Biochemist: The target is peroxynitrite isomerase, or possibly one domain of it, and the binder is a 65-residue miniprotein.

Target: MDLHPALQPLATLVGTWEGAGHGEYPSIRPYGYIEEITFTNIGKPFLEYRQRTWNSDNALMHVETGYLRLPSPDRVEFVLALPTGQVELAEGHLTVADGVVQLYLEGRILNSSTAKTVNASARRYSLIDDELATSFDMAAGEYPLQRHLTSELTRTR

Starting binder: MESFFEKASKLLDKNPEDFIEFLKKYGFKSKRSIKIVYRSAQRKKKRKDSISLKLFGAALAKYFN

The two are predicted to dock like this:
């Protein structure tokens, strides 16, 4: 399936990525996890996104799903649904330089009435060759925006 | 600020037992999960020789006996 012309700056992001992540936050004990991220091309001016994580016993931990949009060559939008009761609209910029593709997005969040409160997010994706590094900052409850998750992934397809 | 993966890579340079202990502290408790982190740490070093892999393998086997 051919990639939509508007998505060409994101061409190398398409595929499945696997690796390890690390979580840290003031209210929790630091932890490690295994992560899989898939960005799927369906021939439309957006990518499908899925993410899954597991602990070291292969028990499923977190999942999220959404759509990554590129409405202009350097502007990205990430529309996300979280099973913890949030929807997230993250917006930011794409830069491509020296063989590195970088995304930086800041998220606005709506919480269901029963969800724990998440107030804001920031997301980073850095891609070079077949290595994808990610980070996720979160403002939750009374805590200010700060790094929550980091991961290092390698392309598997 | 030094990332978890940068710190892990530095520990692997010093000795693989310290690398494994650091990962267990953060919940990487299985051989499989530790090998996944090892792969990331090894790529940052740009060194992929069989001697390094054998030393890590020996340390991993010793740790999980």
């Amino acid at each position: 399936m051919d990639l939509h012309p508007a998505l060409q700056p994101l061409a190398t992001l398409v595929g499945t990525w696997e690796g390890a992540g690390h979580g840290e936050y003031p209210s929790i004990r630091p932890y490690g996890y295994i992560e899989e991220i898939t960005f799927t091309n369906i021939g439309k001016p957006f990518l499908e996104y899925r993410q899954r994580t597991w602990n070291s016993d292969n028990a499923l931990m977190h999942v999220e799903t959404g759509y990554l949009r590129l409405p202009s060559p350097d502007r990205v939008e990430f529309v996300l649904a979280l099973p913890t009761g949030q929807v997230e609209l993250a917006e930011g910029h794409l830069t491509v330089a020296d063989g590195v593709v970088q995304l930086y997005l800041e998220g606005r969040i709506l919480n269901s009435s029963t969800a724990k409160t998440v107030n804001a997010s920031a997301r980073r994706y850095s891609l070079i060759d077949d290595e994808l590094a990610t980070s996720f900052d979160m403002a939750a409850g009374e805590y200010p925006l700060q790094r929550h998750l980091t991961s290092e992934l390698t392309r598997t397809r | 600020m030094e990332s978890f993966f940068e710190k892990a890579s530095k520990l692997l340079d010093k000795n693989p037992e310290d690398f494994i202990e650091f990962l267990k502290k953060y919940g990487f408790k299985s051989k499989r999960s530790i090998k996944i982190v090892y792969r990331s740490a090894q790529r940052k070093k740009k060194r992929k020789d069989s001697i390094s892999l054998k030393l890590f393998g020996a340390a991993l086997a010793k740790y999980f006996n």

Where does the binder sit?

Structural biologist: Mostly across the target's strands. Binder Phe5, Phe28 and Ile36 cover a patch around target Ala20 and Ile34, while binder Arg43 and Lys44 form salt bridges with target Glu131 and Glu152, respectively. All structures and binding effects here are computed, not measured.

Biochemist: After F28S, S33N and S40H, how well does it bind?

Structural biologist: Far less well, the prediction says. Originally, binder loop residue Phe28 lies against target Ala20, Gly32, Tyr33 and Ile34, binder Ser33 meets Ile34, and binder Ser40 grazes target Glu152. The variant has no reliable placement. Losing the aromatic ring may matter, but the three mutations cannot be separated.

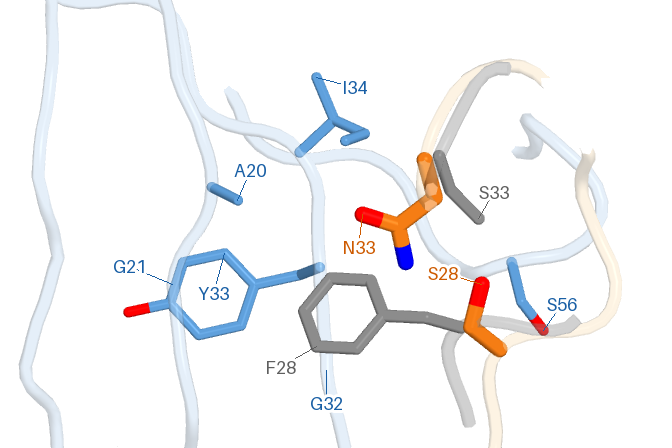
F28S and S33N near target Ala20, Tyr33 and Ile34, with old side chains gray, new ones orange and target residues blue. The close-ups each come from a single predicted structure, whose polar contacts are dashed; the description keeps to bonds found in a majority of the models.

Biochemist: Suppose I claim that K29I, S33N and I36A improve on the starting design. Do you agree?

Structural biologist: I disagree; predicted binding is worse. Binder Lys29 originally brushes target Ser56, and Ile36, on the binder's third helix, covers target Gly19, Ala20 and Ile34. Alanine may be too small there, though no dependable pose emerges to show it. The starting design stays.

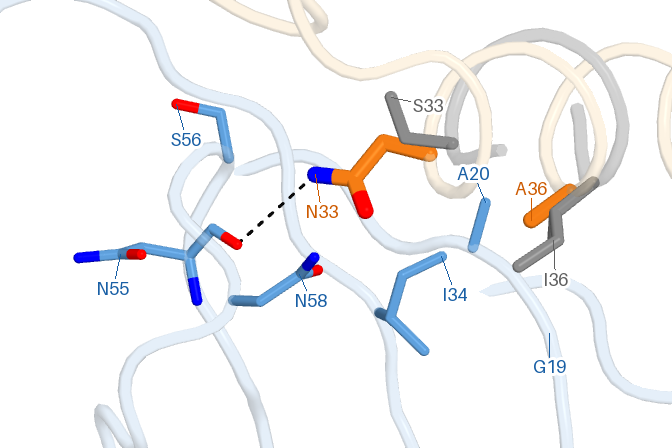
I36A and S33N near target Gly19, Ala20 and Ile34.

Biochemist: Do Y26E and K29N damage the interface?

Structural biologist: No, they greatly benefit modelled binding, and both carry forward. On the binder's second helix, Tyr26 rests against target His22 and Pro30; Glu26 hydrogen-bonds to His22, plausibly a good partner for a carboxylate. Its backbone pairing moves from target Gly32 to Tyr31, and binder Gly27 takes over Gly32. Binder Asn29 adds a backbone hydrogen bond with target Ser56, so either mutation could contribute.

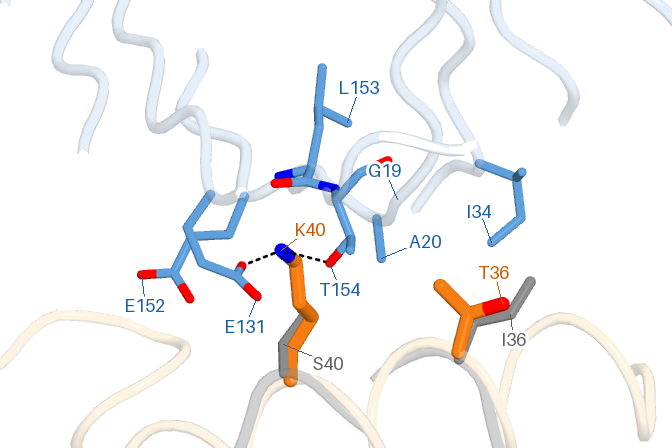
I36T and S40K near target Ala20, Ile34 and Glu152.

Biochemist: Before building on that, we have skipped the variant that comes just ahead of it. Do I36T, S40K and K44R make the starting design better or worse?

Structural biologist: Far worse, as modelled, with no trustworthy pose, so they are dropped. Binder Thr36 would bring a hydroxyl to the nonpolar patch at target Ala20 and Ile34, while the other mutations alter both residues facing target Glu152. Any could be responsible. The Y26E and K29N variant follows it and becomes the running best.

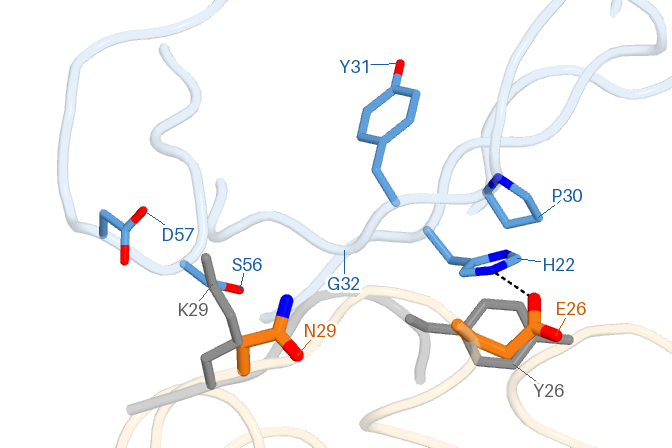
Y26E and K29N near target His22, Tyr31, Gly32 and Ser56.

Biochemist: How would you describe the impact of S33M?

Structural biologist: Positive, by prediction, and it is kept. Ser33, on the binder's third helix, only skims target Ile34 and Ser56, whereas methionine lies against both, plus Gly32 and Tyr33. Its long, flexible, nonpolar side chain apparently outweighs the binder's lost hydrogen bonds to Ser56.

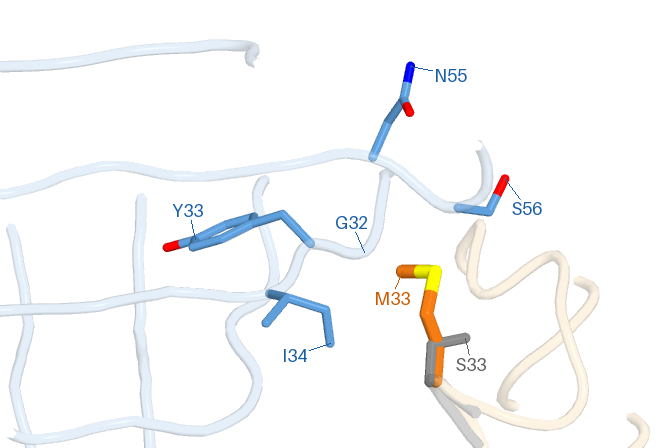
S33M beside target Gly32, Tyr33, Ile34 and Ser56.

Biochemist: How does binding shift, if at all, with F5V and E26F?

Structural biologist: Predicted binding shifts sharply downward, without a credible pose. Phe5, on the binder's first helix, spans target Ala20, Gly21 and Thr150 through Glu152. Valine probably cannot cover that much, and phenylalanine at binder position 26 has no side-chain group to hydrogen-bond with target His22.

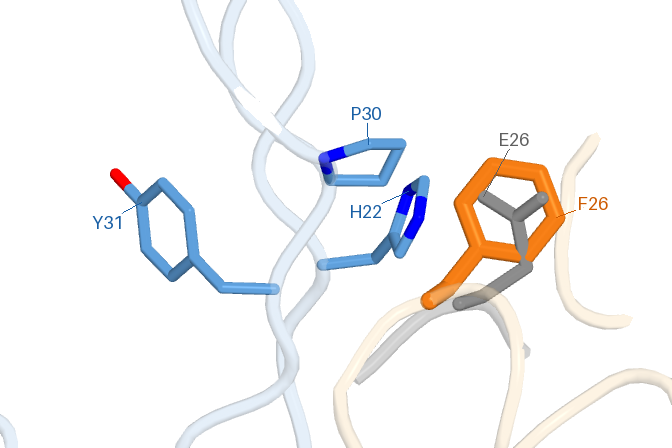
E26F laid onto the earlier pose, near target His22, Pro30 and Tyr31.

Biochemist: After D18K and F22Y, how well does it bind?

Structural biologist: About as well as before, the model suggests. Neither of these second-helix binder positions steadily contacts the target, before or after. The running best is unchanged.

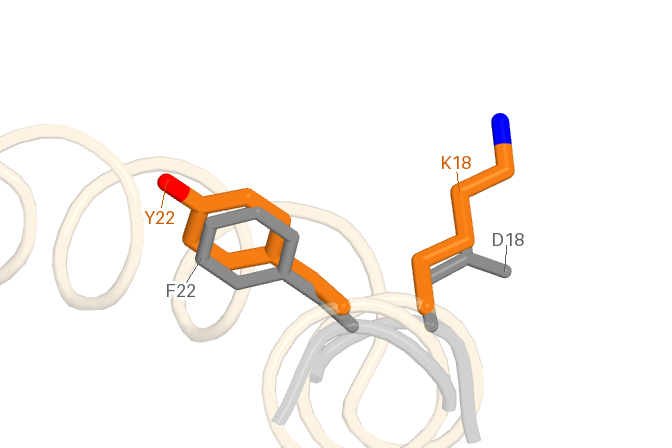
D18K and F22Y, with no target residue close enough to draw.

Biochemist: Say Y38F, S40Q and Q42N beat the running best. Agree or disagree?

Structural biologist: Agree; computed binding improves, and all three carry forward. Binder Ser40's hydrogen bond to target Glu152 gives way to packing by the longer glutamine, and binder Arg43 now hydrogen-bonds to target Thr154. Binder positions 38 and 42 make no lasting target contact, but their contribution cannot be excluded.

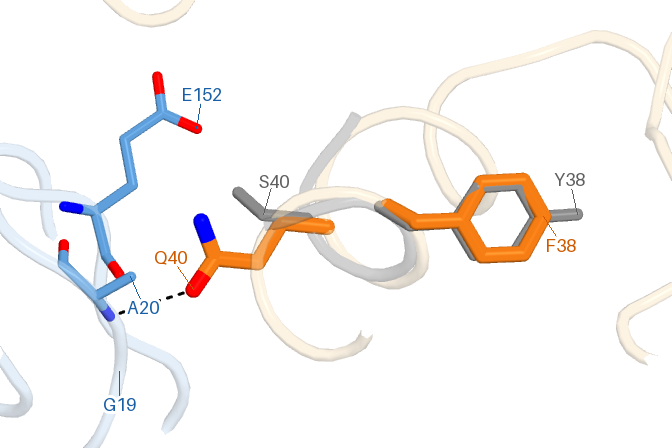
S40Q and Y38F, with target Gly19, Ala20 and Glu152.

Biochemist: Does I36V damage the interface?

Structural biologist: No, binding is expected to hold. Valine keeps isoleucine's contacts with target Gly19 and Ile34 and also meets Ala20, so either branched, nonpolar side chain seems to suit. Binder Ile36 stays.

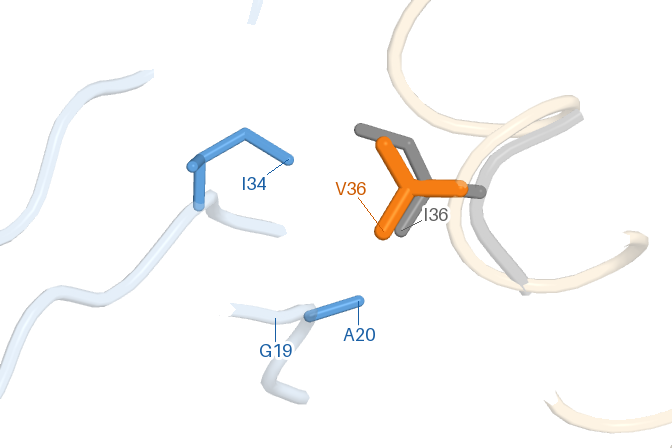
I36V against target Gly19, Ala20 and Ile34.

Biochemist: Does K44V make a better or a worse binder?

Structural biologist: A worse one, by prediction. Lys44, on the binder's third helix, pairs with target Glu152. Short, uncharged valine makes no steady contact, so the lost salt bridge is the likely cost.

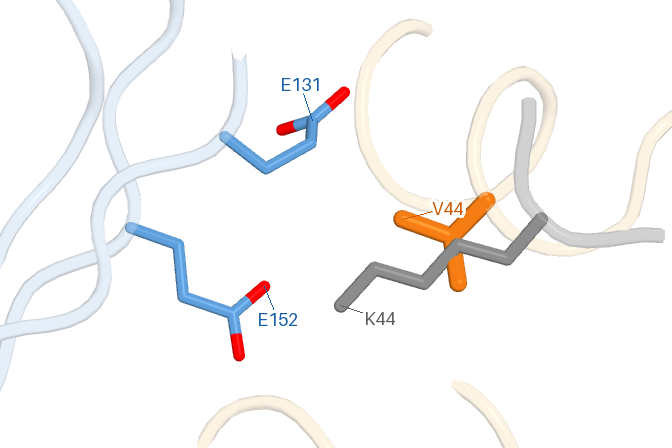
K44V near target Glu131 and Glu152.

Biochemist: What is the impact of K10R, V37A and K44R?

Structural biologist: Negative, as computed. Binder Arg44 keeps the bridge to target Glu152, binder position 37 still grazes target Ala20, and binder position 10 stays off the interface. Binder Arg43 loses its hydrogen bond to target Thr154, but packing grows elsewhere, so the contacts give no clear explanation.

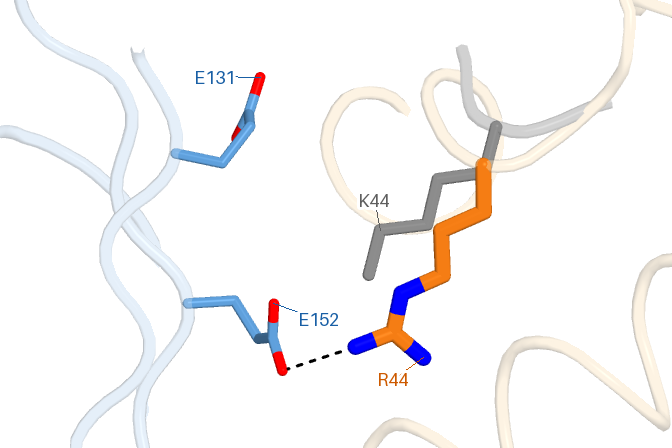
K44R near target Glu131 and Glu152.

Biochemist: Which way, if any, does Q40E shift binding?

Structural biologist: Downward, in the prediction. Binder Glu40 still rests against target Glu152 and gains a hydrogen bond to target Thr154, but it places negative charge beside Glu152 and Glu131. Repulsion probably outweighs the new bond.

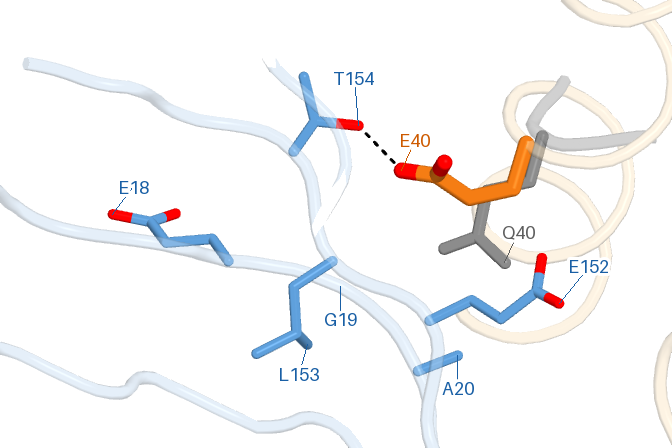
Q40E near target Glu152, Leu153 and Thr154.

Biochemist: After K25V, F28H and Q40Y, how well does it bind?

Structural biologist: Much less well, as modelled, and the binder shifts position. Binder residue 28 leaves target His22 and Gly32 for Ala133, Thr134 and Glu152, while binder residue 40 leaves Glu152 for target Val100 and Ile128. Binder Val25 loses a faint contact with target Pro30, and binder Arg43 loses its salt bridge. The new contacts apparently fail to compensate.

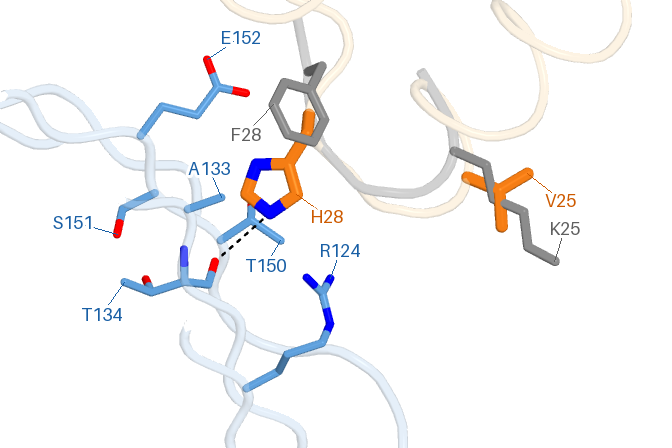
F28H and K25V, with the old binder laid onto the new pose, near target Ala133, Thr134 and Glu152.

Biochemist: If I claim F5W, E26R and K44D improve on the running best, do you agree?

Structural biologist: I disagree; expected binding is far worse. Binder Trp5 retains much of phenylalanine's packing, but binder Arg26 loses the hydrogen bonds to target His22. Binder Asp44 trades the salt bridge for a like charge near target Glu131. Both charge reversals are plausible causes, though neither is isolated.

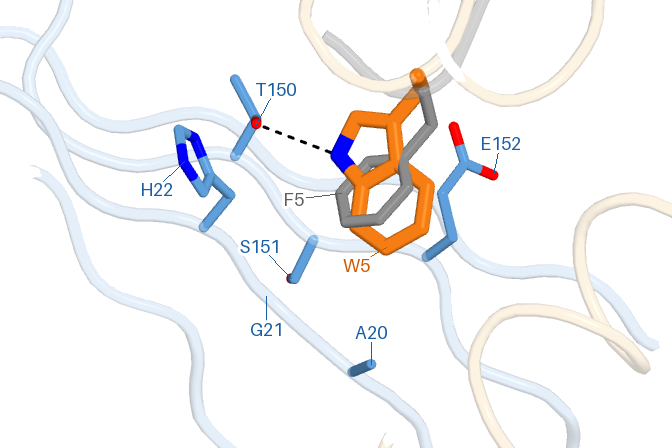
F5W near target Ala20, Gly21, Thr150 and Glu152.

Biochemist: Do V37A and K44R alone damage the interface?

Structural biologist: Yes, predicted binding suffers even without K10R. The light contact with target Ala20 and the bridge to target Glu152 both persist, so the contacts do not explain the decline or assign it to either mutation.

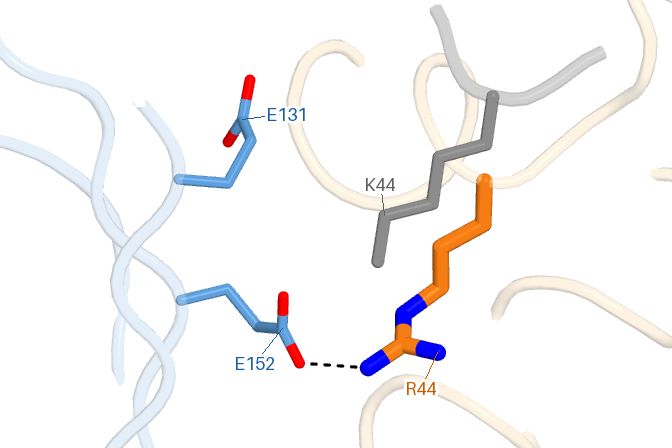
K44R beside target Glu131 and Glu152.

Biochemist: Do M1K, F5M and F28W make a better or a worse binder?

Structural biologist: A far worse one, by prediction, with no reliable placement. Binder Met1 only brushes target Arg147, whereas binder Phe5 packs broadly and Phe28 meets target His22 and Gly32. Methionine lacks the flat ring and tryptophan may crowd the loop, but both explanations are inferences.

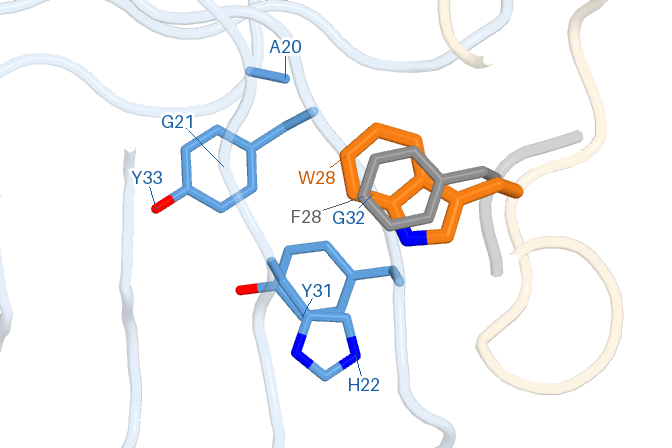
F28W laid onto the earlier pose, near target His22, Gly32 and Tyr33.

Biochemist: Which design is best overall?

Structural biologist: The one carrying Y26E, K29N, S33M, Y38F, S40Q and Q42N. It is predicted to bind far better than the start, with a confidently modelled interface.

Final binder: MESFFEKASKLLDKNPEDFIEFLKKEGFNSKRMIKIVFRQANRKKKRKDSISLKLFGAALAKYFN

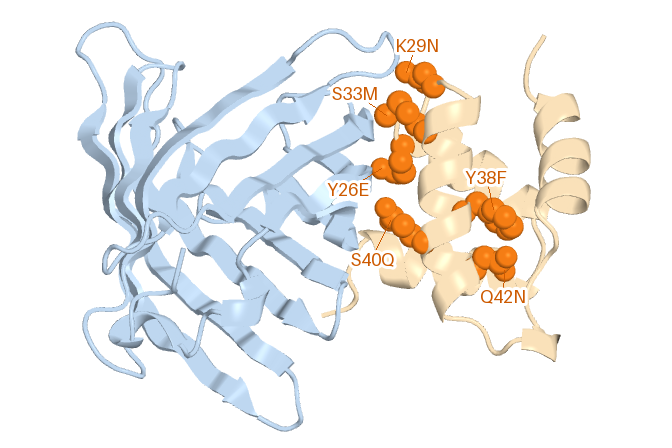
The final complex, with the target pale blue, the binder pale orange and side chains that differ from the start as orange spheres.

Biochemist: What does this target want from a binder?

Structural biologist: The predictions favor nonpolar packing flanked by polar partners. On the binder, that means phenylalanines at 5 and 28, methionine at 33, and isoleucine or valine at 36, covering the strands around target Ala20, Gly32 and Ile34. They favor binder Glu26 beside target His22, with backbone pairing to target Tyr31 and Gly32. Facing target Glu131 and Glu152, they favor the binder's neutral Gln40 and positive Arg43 and Lys44, although Arg43 is never varied. They disfavor acidic side chains near those glutamates and the loss of Lys44. Replacing binder Phe5 or Phe28 also looks risky, though that evidence comes only from combined mutations.